User: The target is a YugN-like family protein from Bacillaceae: MVFKDSGLAGTQKTFAELEKVMKKLGFTRWTWDYDHATYDMRFDDLDNKQTYYLRVRANCIQGRLESPRAVLKLEDPIMGRHILHHGMDYDAEIPQKFVQTAEQVIGTLKEQLEVA

The starting binder is a nanobody: QVQLVESGGGLVQAGGSLRLSCAASGRTSDIKTVGWFRQAPGKERESVAAILLIFNIAHYADSVKGRFTISRDNSKNTVYLQMNSLKPEDTAVYYCAALTENSISGYEEYEYWGQGTQVTVSS

Structure prediction before any mutation:
Amino acid sequence: MVFKDSGLAGTQKTFAELEKVMKKLGFTRWTWDYDHATYDMRFDDLDNKQTYYLRVRANCIQGRLESPRAVLKLEDPIMGRHILHHGMDYDAEIPQKFVQTAEQVIGTLKEQLEVA
Amino acid sequence: QVQLVESGGGLVQAGGSLRLSCAASGRTSDIKTVGWFRQAPGKERESVAAILLIFNIAHYADSVKGRFTISRDNSKNTVYLQMNSLKPEDTAVYYCAALTENSISGYEEYEYWGQGTQVTVSS
Repeated sequence: MVFKDSGLAGTQKTFAELEKVMKKLGFTRWTWDYDHATYDMRFDDLDNKQTYYLRVRANCIQGRLESPRAVLKLEDPIMGRHILHHGMDYDAEIPQKFVQTAEQVIGTLKEQLEVA
Repeated sequence: QVQLVESGGGLVQAGGSLRLSCAASGRTSDIKTVGWFRQAPGKERESVAAILLIFNIAHYADSVKGRFTISRDNSKNTVYLQMNSLKPEDTAVYYCAALTENSISGYEEYEYWGQGTQVTVSS
């Protein structure tokens, strides 16, 4: 699932600015190379034992990670179901309670990035 | 470095209400999520509710949805569990727990735990 019209796509921040906001909001960062950062928030469905992630991807457009002055450009947030061996199914149906939570988190993230 | 203390447990008749409190002390600024769990004798510890503190967003297990409400008091570093319409099946030791990340997670992921408070619901 993609959160189109989030208002986040194309937002540019230095790595230092982005990391500060994302850490404050409790995202976990995964950086697998010098050009991409991925920020995750985990959602376990307590009743069916399925795990979902809200994911915010950022692409380095100037400099390289993890330099604090690298400039990153955000994509629209996505949400997927975790599958075995760290895979993600972005076509899985997401419980409405988590979609609603993700929209509120995204709104807060947008506000925090505007004042950063 | 974070201590959690539950209070408010006790004996109540079915249909009654209780309010549990989870008071946090120590490095509480690092806490992002507080959860309530319960364990009945001979059963596995199960999730009851959780609150994402910075967002003030709550999640509930299906078995308690509509009956229980999790909330917080920012001025007191305290999270509450309001339990209404209590049933004998709600009898358990109730634990609060905390995470330094925003997550709706099972008990294995929680970093800090209280000692528990007994809730007993009589028919």

Where do they meet?

Advisor: Numbering is sequential along each chain, with no antibody scheme. The binder's CDR3 makes backbone hydrogen bonds with target G26 and with the strand carrying R42 and D44. CDR2 covers target L25, M41 and a helical face running from F98 to T108, while framework residues reach target L46 and D47. All structures and changes in binding here are computed, and none is confirmed by measurement.

User: The first step is K32E, in CDR1. Should it be considered a downgrade from the starting design?

Advisor: Yes, a large predicted downgrade. Binder K32 only grazes target K23 and K24, and with glutamate the complex can no longer be modelled reliably. An acid might seem well suited to neighboring lysines, so these contacts do not explain the loss. K32 stays.

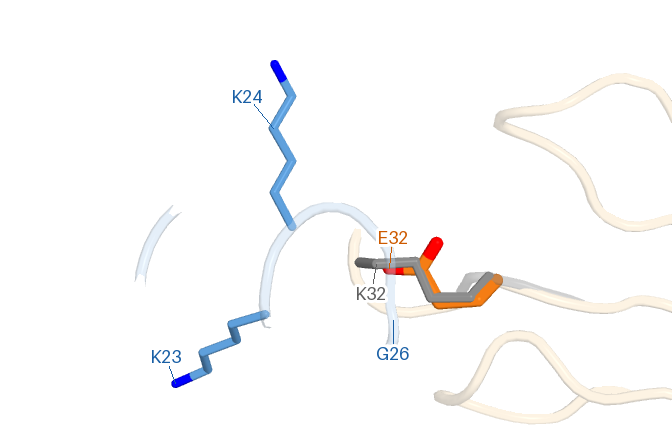
K32E near target K23, K24 and G26, with the old side chain gray, the new one orange and target residues blue. In every panel, a dashed line is a polar contact in that particular model; the discussion ignores those that don't recur across predictions.

User: Is I57E, in CDR2, likely to make the binder stickier?

Advisor: No, it is predicted to be far less sticky. Binder I57 rests against T101 and Q104 on the target helix, whereas glutamate yields no dependable binding arrangement. Partly burying a charge there may be too costly. The starting design remains the current lead.

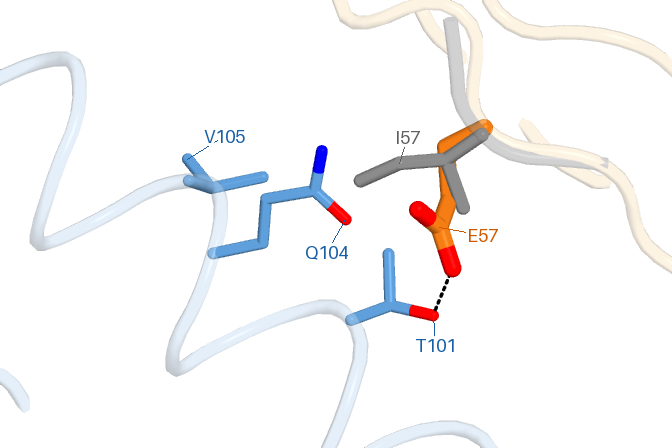
I57E beside target T101, Q104 and V105.

User: Does E109Y, in CDR3, reduce binding?

Advisor: No, it increases predicted binding. Binder E109 lies against target R42 and forms a salt bridge with it. Tyrosine keeps the contact and makes a hydrogen bond instead. An exposed salt bridge often contributes little, and an aromatic ring can sit well against arginine, though that is only a possible explanation. E109Y joins the current lead.

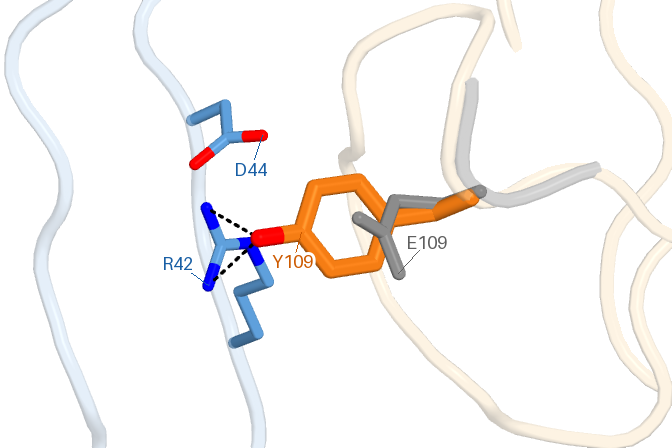
E109Y with target R42 and D44.

User: Would E101K, also in CDR3, count as a downgrade from the current lead?

Advisor: Yes, a large one in the predictions. Binder E101 hydrogen-bonds to target T28. Lysine loses that bond and only brushes target G26 and T28, while binder S103 loses contact with target R42. Removing the hydrogen-bond acceptor seems to loosen this part of the loop, so E101 is retained.

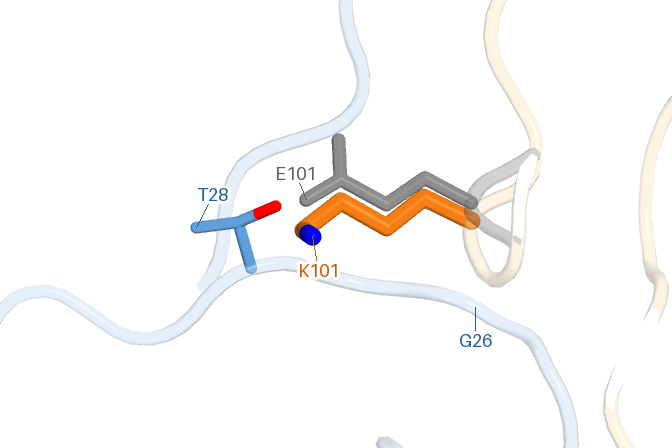
E101K next to target G26 and T28.

User: Is Y109H likely to make the binder stickier?

Advisor: No, predicted binding is essentially unchanged. Like tyrosine, histidine lies against target R42 and hydrogen-bonds to it, so the smaller polar ring appears to serve equally well. The current lead keeps Y109.

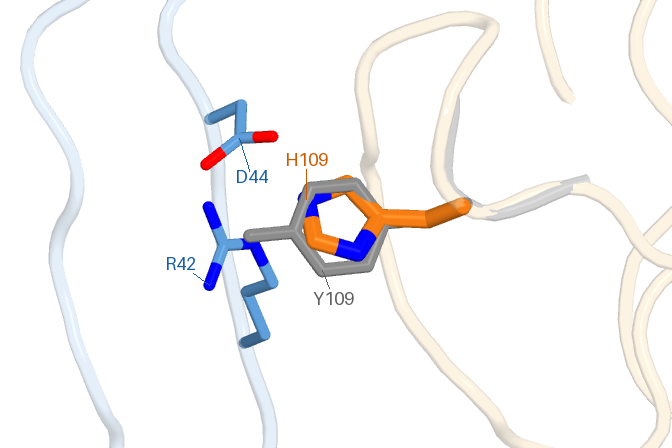
Y109H with target R42 and D44.

User: Does G106L, in CDR3, reduce binding?

Advisor: No, predicted binding increases greatly. Binder G106 offers only a backbone hydrogen bond to target D44. Leucine preserves it and adds side-chain contact with target D44 and K49. Even charged residues have hydrocarbon portions, and leucine probably covers these where glycine leaves them bare. It may also stiffen the loop. G106L is carried forward.

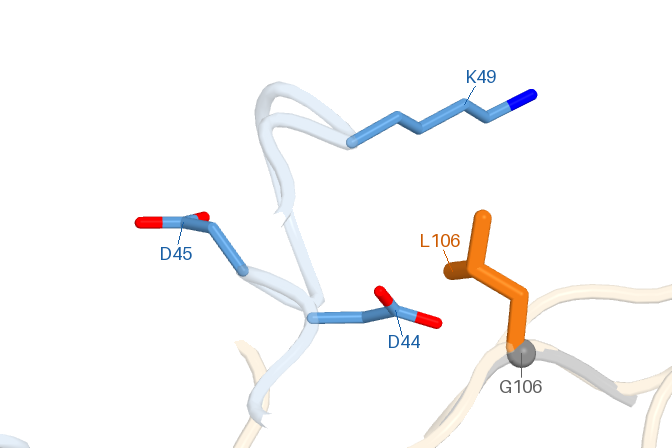
G106L among target D44, D45 and K49.

User: Should N102S, in the same loop, be considered a downgrade?

Advisor: No, it is a predicted upgrade. Binder N102 hydrogen-bonds to the backbone of target L25, pairs its own backbone with target G26, and touches G26 and M41. Serine does all the same things, so the contacts do not explain the gain, although a smaller side chain may fit more easily. The current lead now carries E109Y, G106L and N102S.

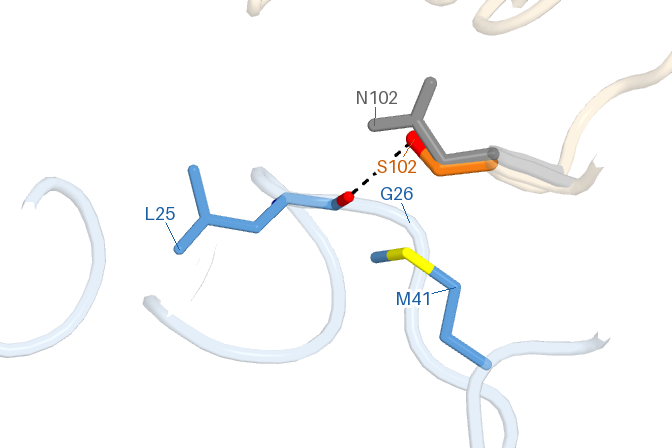
N102S beside target L25, G26 and M41.

User: Is F55W, in CDR2, likely to make the binder stickier?

Advisor: No, it is expected to bind about as well. Binder F55 sits in a largely hydrophobic patch formed by target L25, M41, V105 and T108. Tryptophan keeps those contacts, reaches target Q104 and hydrogen-bonds to T108. Phenylalanine apparently supplies most of what this patch rewards already, and F55 stays.

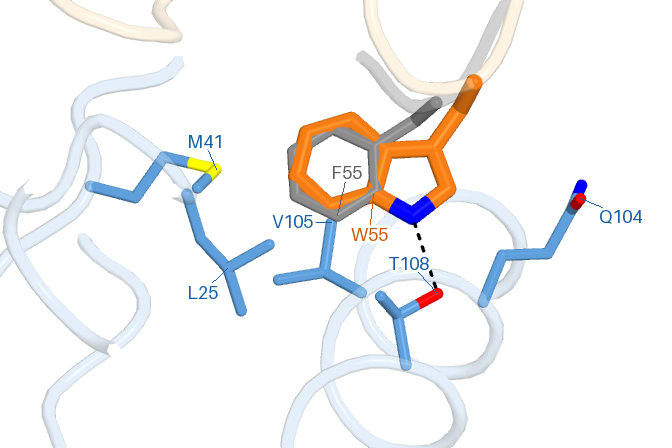
F55W against target L25, M41, Q104, V105 and T108.

User: Does S102D reduce binding?

Advisor: Yes, it reduces predicted binding. Aspartate keeps the backbone pairing with target G26 and still touches G26 and M41, but serine's hydrogen bond to the target L25 backbone disappears. Binder F55 also loses contact with target M41. Serine and asparagine can both donate a hydrogen bond to a backbone carbonyl, while charged aspartate cannot, which plausibly explains the loss. S102 is kept.

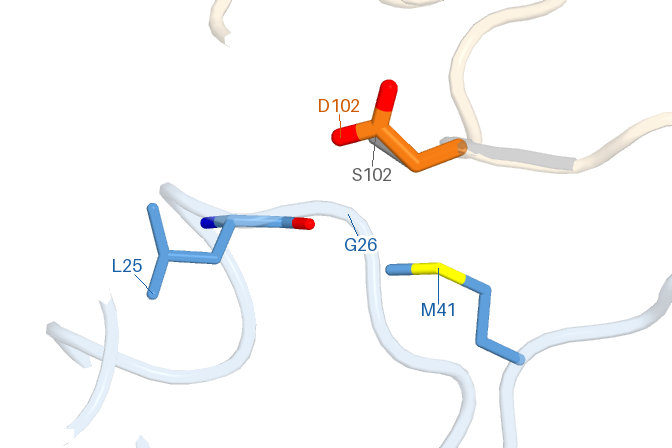
S102D beside target L25, G26 and M41.

User: Is I54L, in CDR2, a downgrade from the current lead?

Advisor: No, the prediction is essentially a lateral move. Binder I54 leans on target L25, and leucine does likewise. The two side chains match in size and hydrophobicity, and their different branching seems unimportant here. I54 remains.

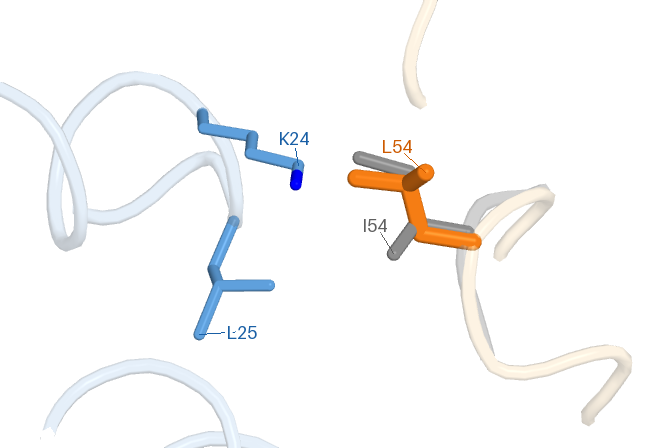
I54L near target K24 and L25.

User: Would I54F be likely to make the binder stickier?

Advisor: No, predicted binding stays about level. Phenylalanine extends beyond target L25 to touch K24, T108 and Q112, while binder K32 loses its contact with target K24. The gains and the loss may cancel, or these peripheral contacts may be worth little. The substitution is not adopted.

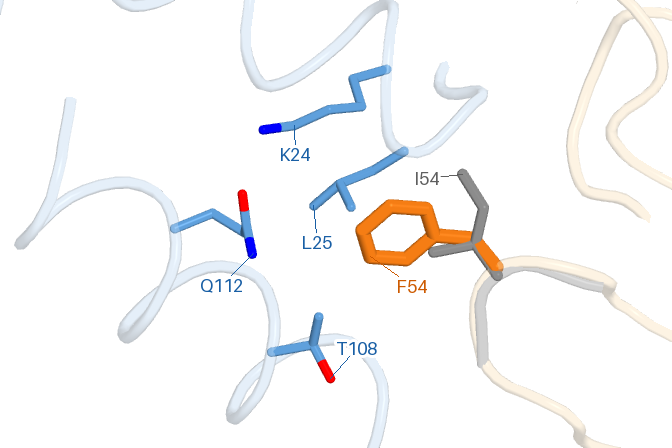
I54F with target K24, L25, T108 and Q112.

User: Does S102R reduce binding?

Advisor: Yes, predicted binding falls sharply. Arginine loses serine's hydrogen bonds with target L25 and G26, making only glancing contact with G26 and T28, and the whole binder shifts. Binder S103 picks up a bond to the target L25 backbone, but other interactions break: binder E101 with target T28, binder S47 with target L46, and the backbone pairing of binder I104 with target R42. Arginine can donate hydrogen bonds, so its bulk is the likelier problem. S102 stays.

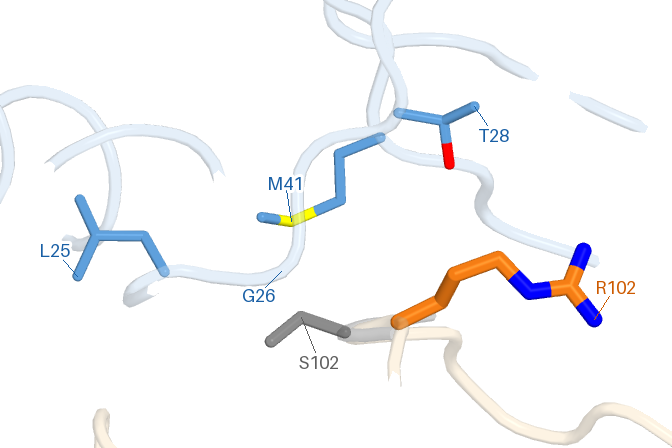
S102R with target L25, G26, T28 and M41.

User: Should F55Y be considered a downgrade?

Advisor: No, it is predicted to be a sideways move. Tyrosine keeps phenylalanine's contacts with target M41, V105 and T108, and trades the close fit against target L25 for a hydrogen bond to its backbone. As with tryptophan, an added polar bond brings no clear benefit, which suggests the ring does the main work. The current lead keeps F55.

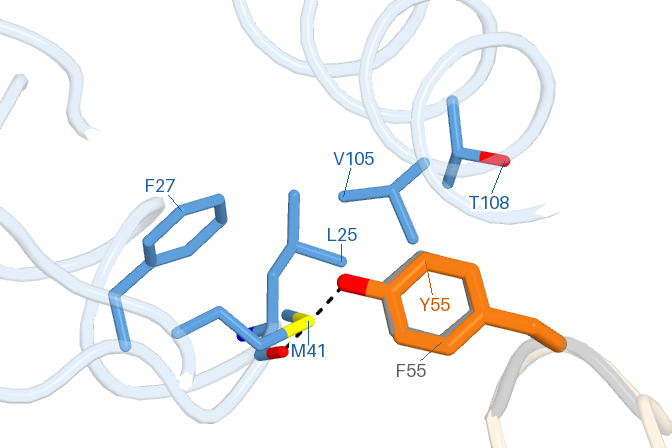
F55Y among target L25, F27, M41, V105 and T108.

User: Is I54S likely to make the binder stickier?

Advisor: No, it is likely unchanged, according to the prediction. Serine still touches target L25, as isoleucine does, and hydrogen-bonds to the backbone of target K24. Binder K32 gains a bond to that backbone too. With small polar, aliphatic and aromatic residues all faring alike, position 54 looks permissive. I54 is left in place.

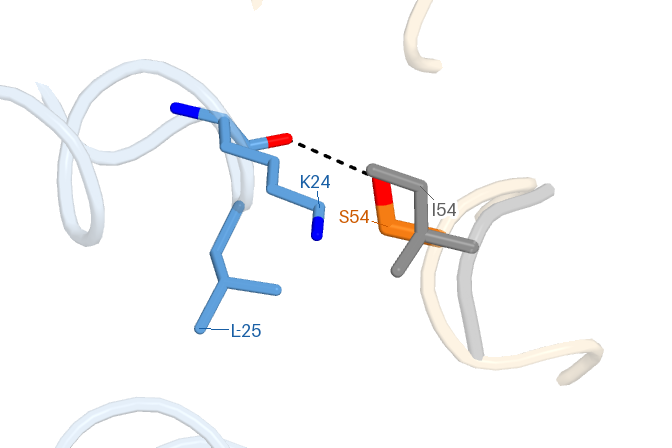
I54S near target K24 and L25.

User: Does I104R, in CDR3, reduce binding?

Advisor: Yes, the predicted reduction is large. Binder I104 pairs its backbone with target R42 and D44 and nestles its side chain against target F43 and L46. Arginine keeps the pairing and the F43 contact but leaves L46 for target F98. Although binder L106 now touches L46, binder H59 loses target K97, and binder D62 loses its contact and backbone hydrogen bond with target D47. A long, charged side chain probably suits this hydrophobic spot poorly and disturbs the neighboring contacts. I104 is retained.

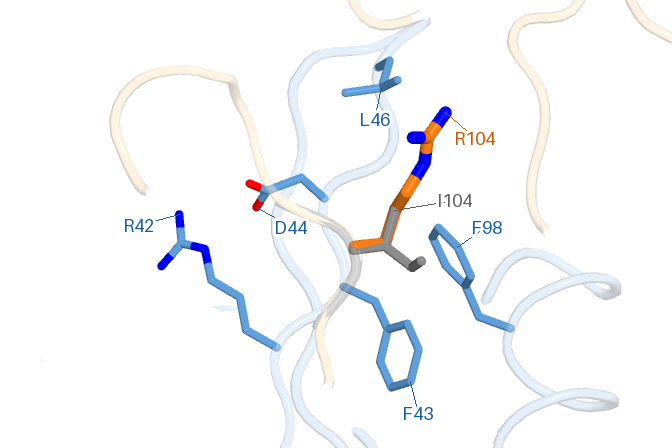
I104R with target R42, F43, D44, L46 and F98.

User: Would E101D count as a downgrade?

Advisor: No, it is essentially a lateral move in the predictions. Aspartate hydrogen-bonds to target T28 just as glutamate does. Set beside the lysine result, this suggests that the carboxylate matters more than its exact reach. E101 stays in the current lead.

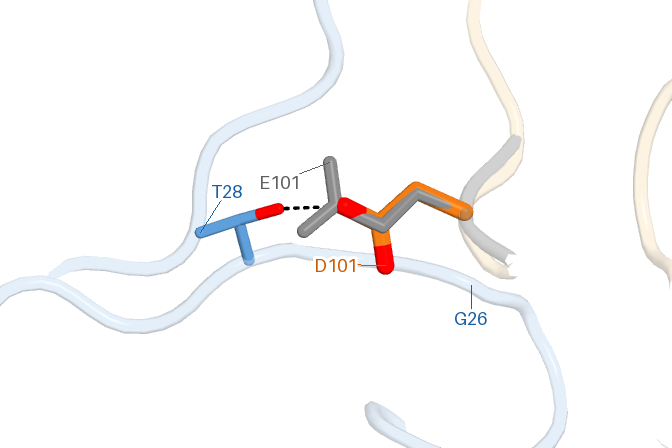
E101D next to target G26 and T28.

User: Is Y109K likely to make the binder stickier?

Advisor: No, predicted binding is about the same. Lysine gives up tyrosine's hydrogen bond and close contact with target R42, and puts a positive charge near that arginine. The contacts do not explain why this is tolerated. It does weaken the idea that a ring is needed: the earlier gain may owe more to removing glutamate than to adding tyrosine. Y109 is kept.

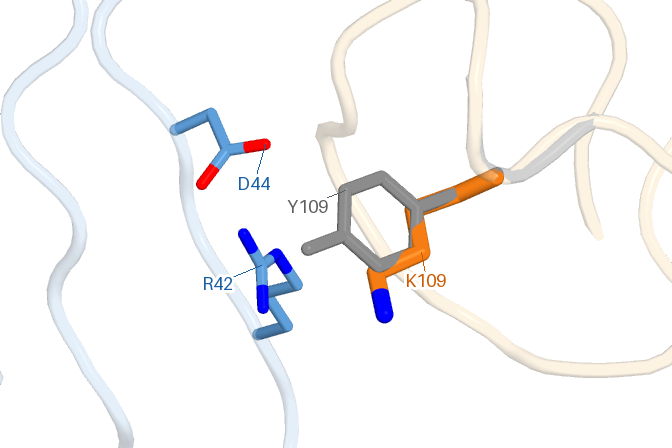
Y109K with target R42 and D44.

User: Which design is best overall?

Advisor: The one carrying N102S, G106L and E109Y, all in CDR3. It is predicted to bind far better than the start, with a confidently modelled interface, and G106L gives the largest predicted gain. Its sequence is: QVQLVESGGGLVQAGGSLRLSCAASGRTSDIKTVGWFRQAPGKERESVAAILLIFNIAHYADSVKGRFTISRDNSKNTVYLQMNSLKPEDTAVYYCAALTESSISLYEYYEYWGQGTQVTVSS

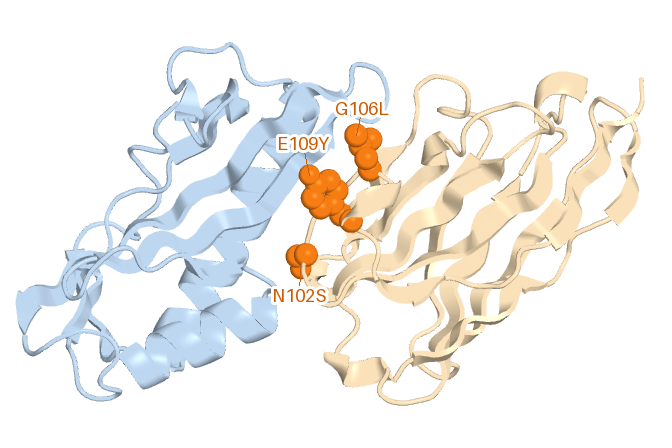
The whole final complex, with the target pale blue, the binder pale orange and the side chains that differ from the start as orange spheres.

User: What does this target want from a binder?

Advisor: The predictions favor a CDR3 that pairs its backbone with target G26, R42 and D44, supported by well-fitted side chains. At binder position 101 they favor an acid, glutamate or aspartate, facing target T28. At 102 they favor a small hydrogen-bond donor for the target L25 backbone, with serine ahead of asparagine. Position 104 does well with hydrophobic isoleucine against target F43 and L46, and 106 with leucine covering target D44 and K49.

In CDR2, phenylalanine, tyrosine and tryptophan at 55 serve about equally on the patch around target M41 and V105, though only aromatics are compared there. Isoleucine is favored over glutamate at 57, against the target helix. Binder position 54 tolerates varied chemistry, and 109 accepts tyrosine, histidine or lysine.

The predictions argue against glutamate at binder positions 32, 57 and 109, lysine at 101, aspartate or arginine at 102, and arginine at 104. They also caution against judging a substitution by charge pairing or added contacts alone, since giving up a salt bridge improves predicted binding here, while extra hydrogen bonds from positions 54 and 55 leave it level.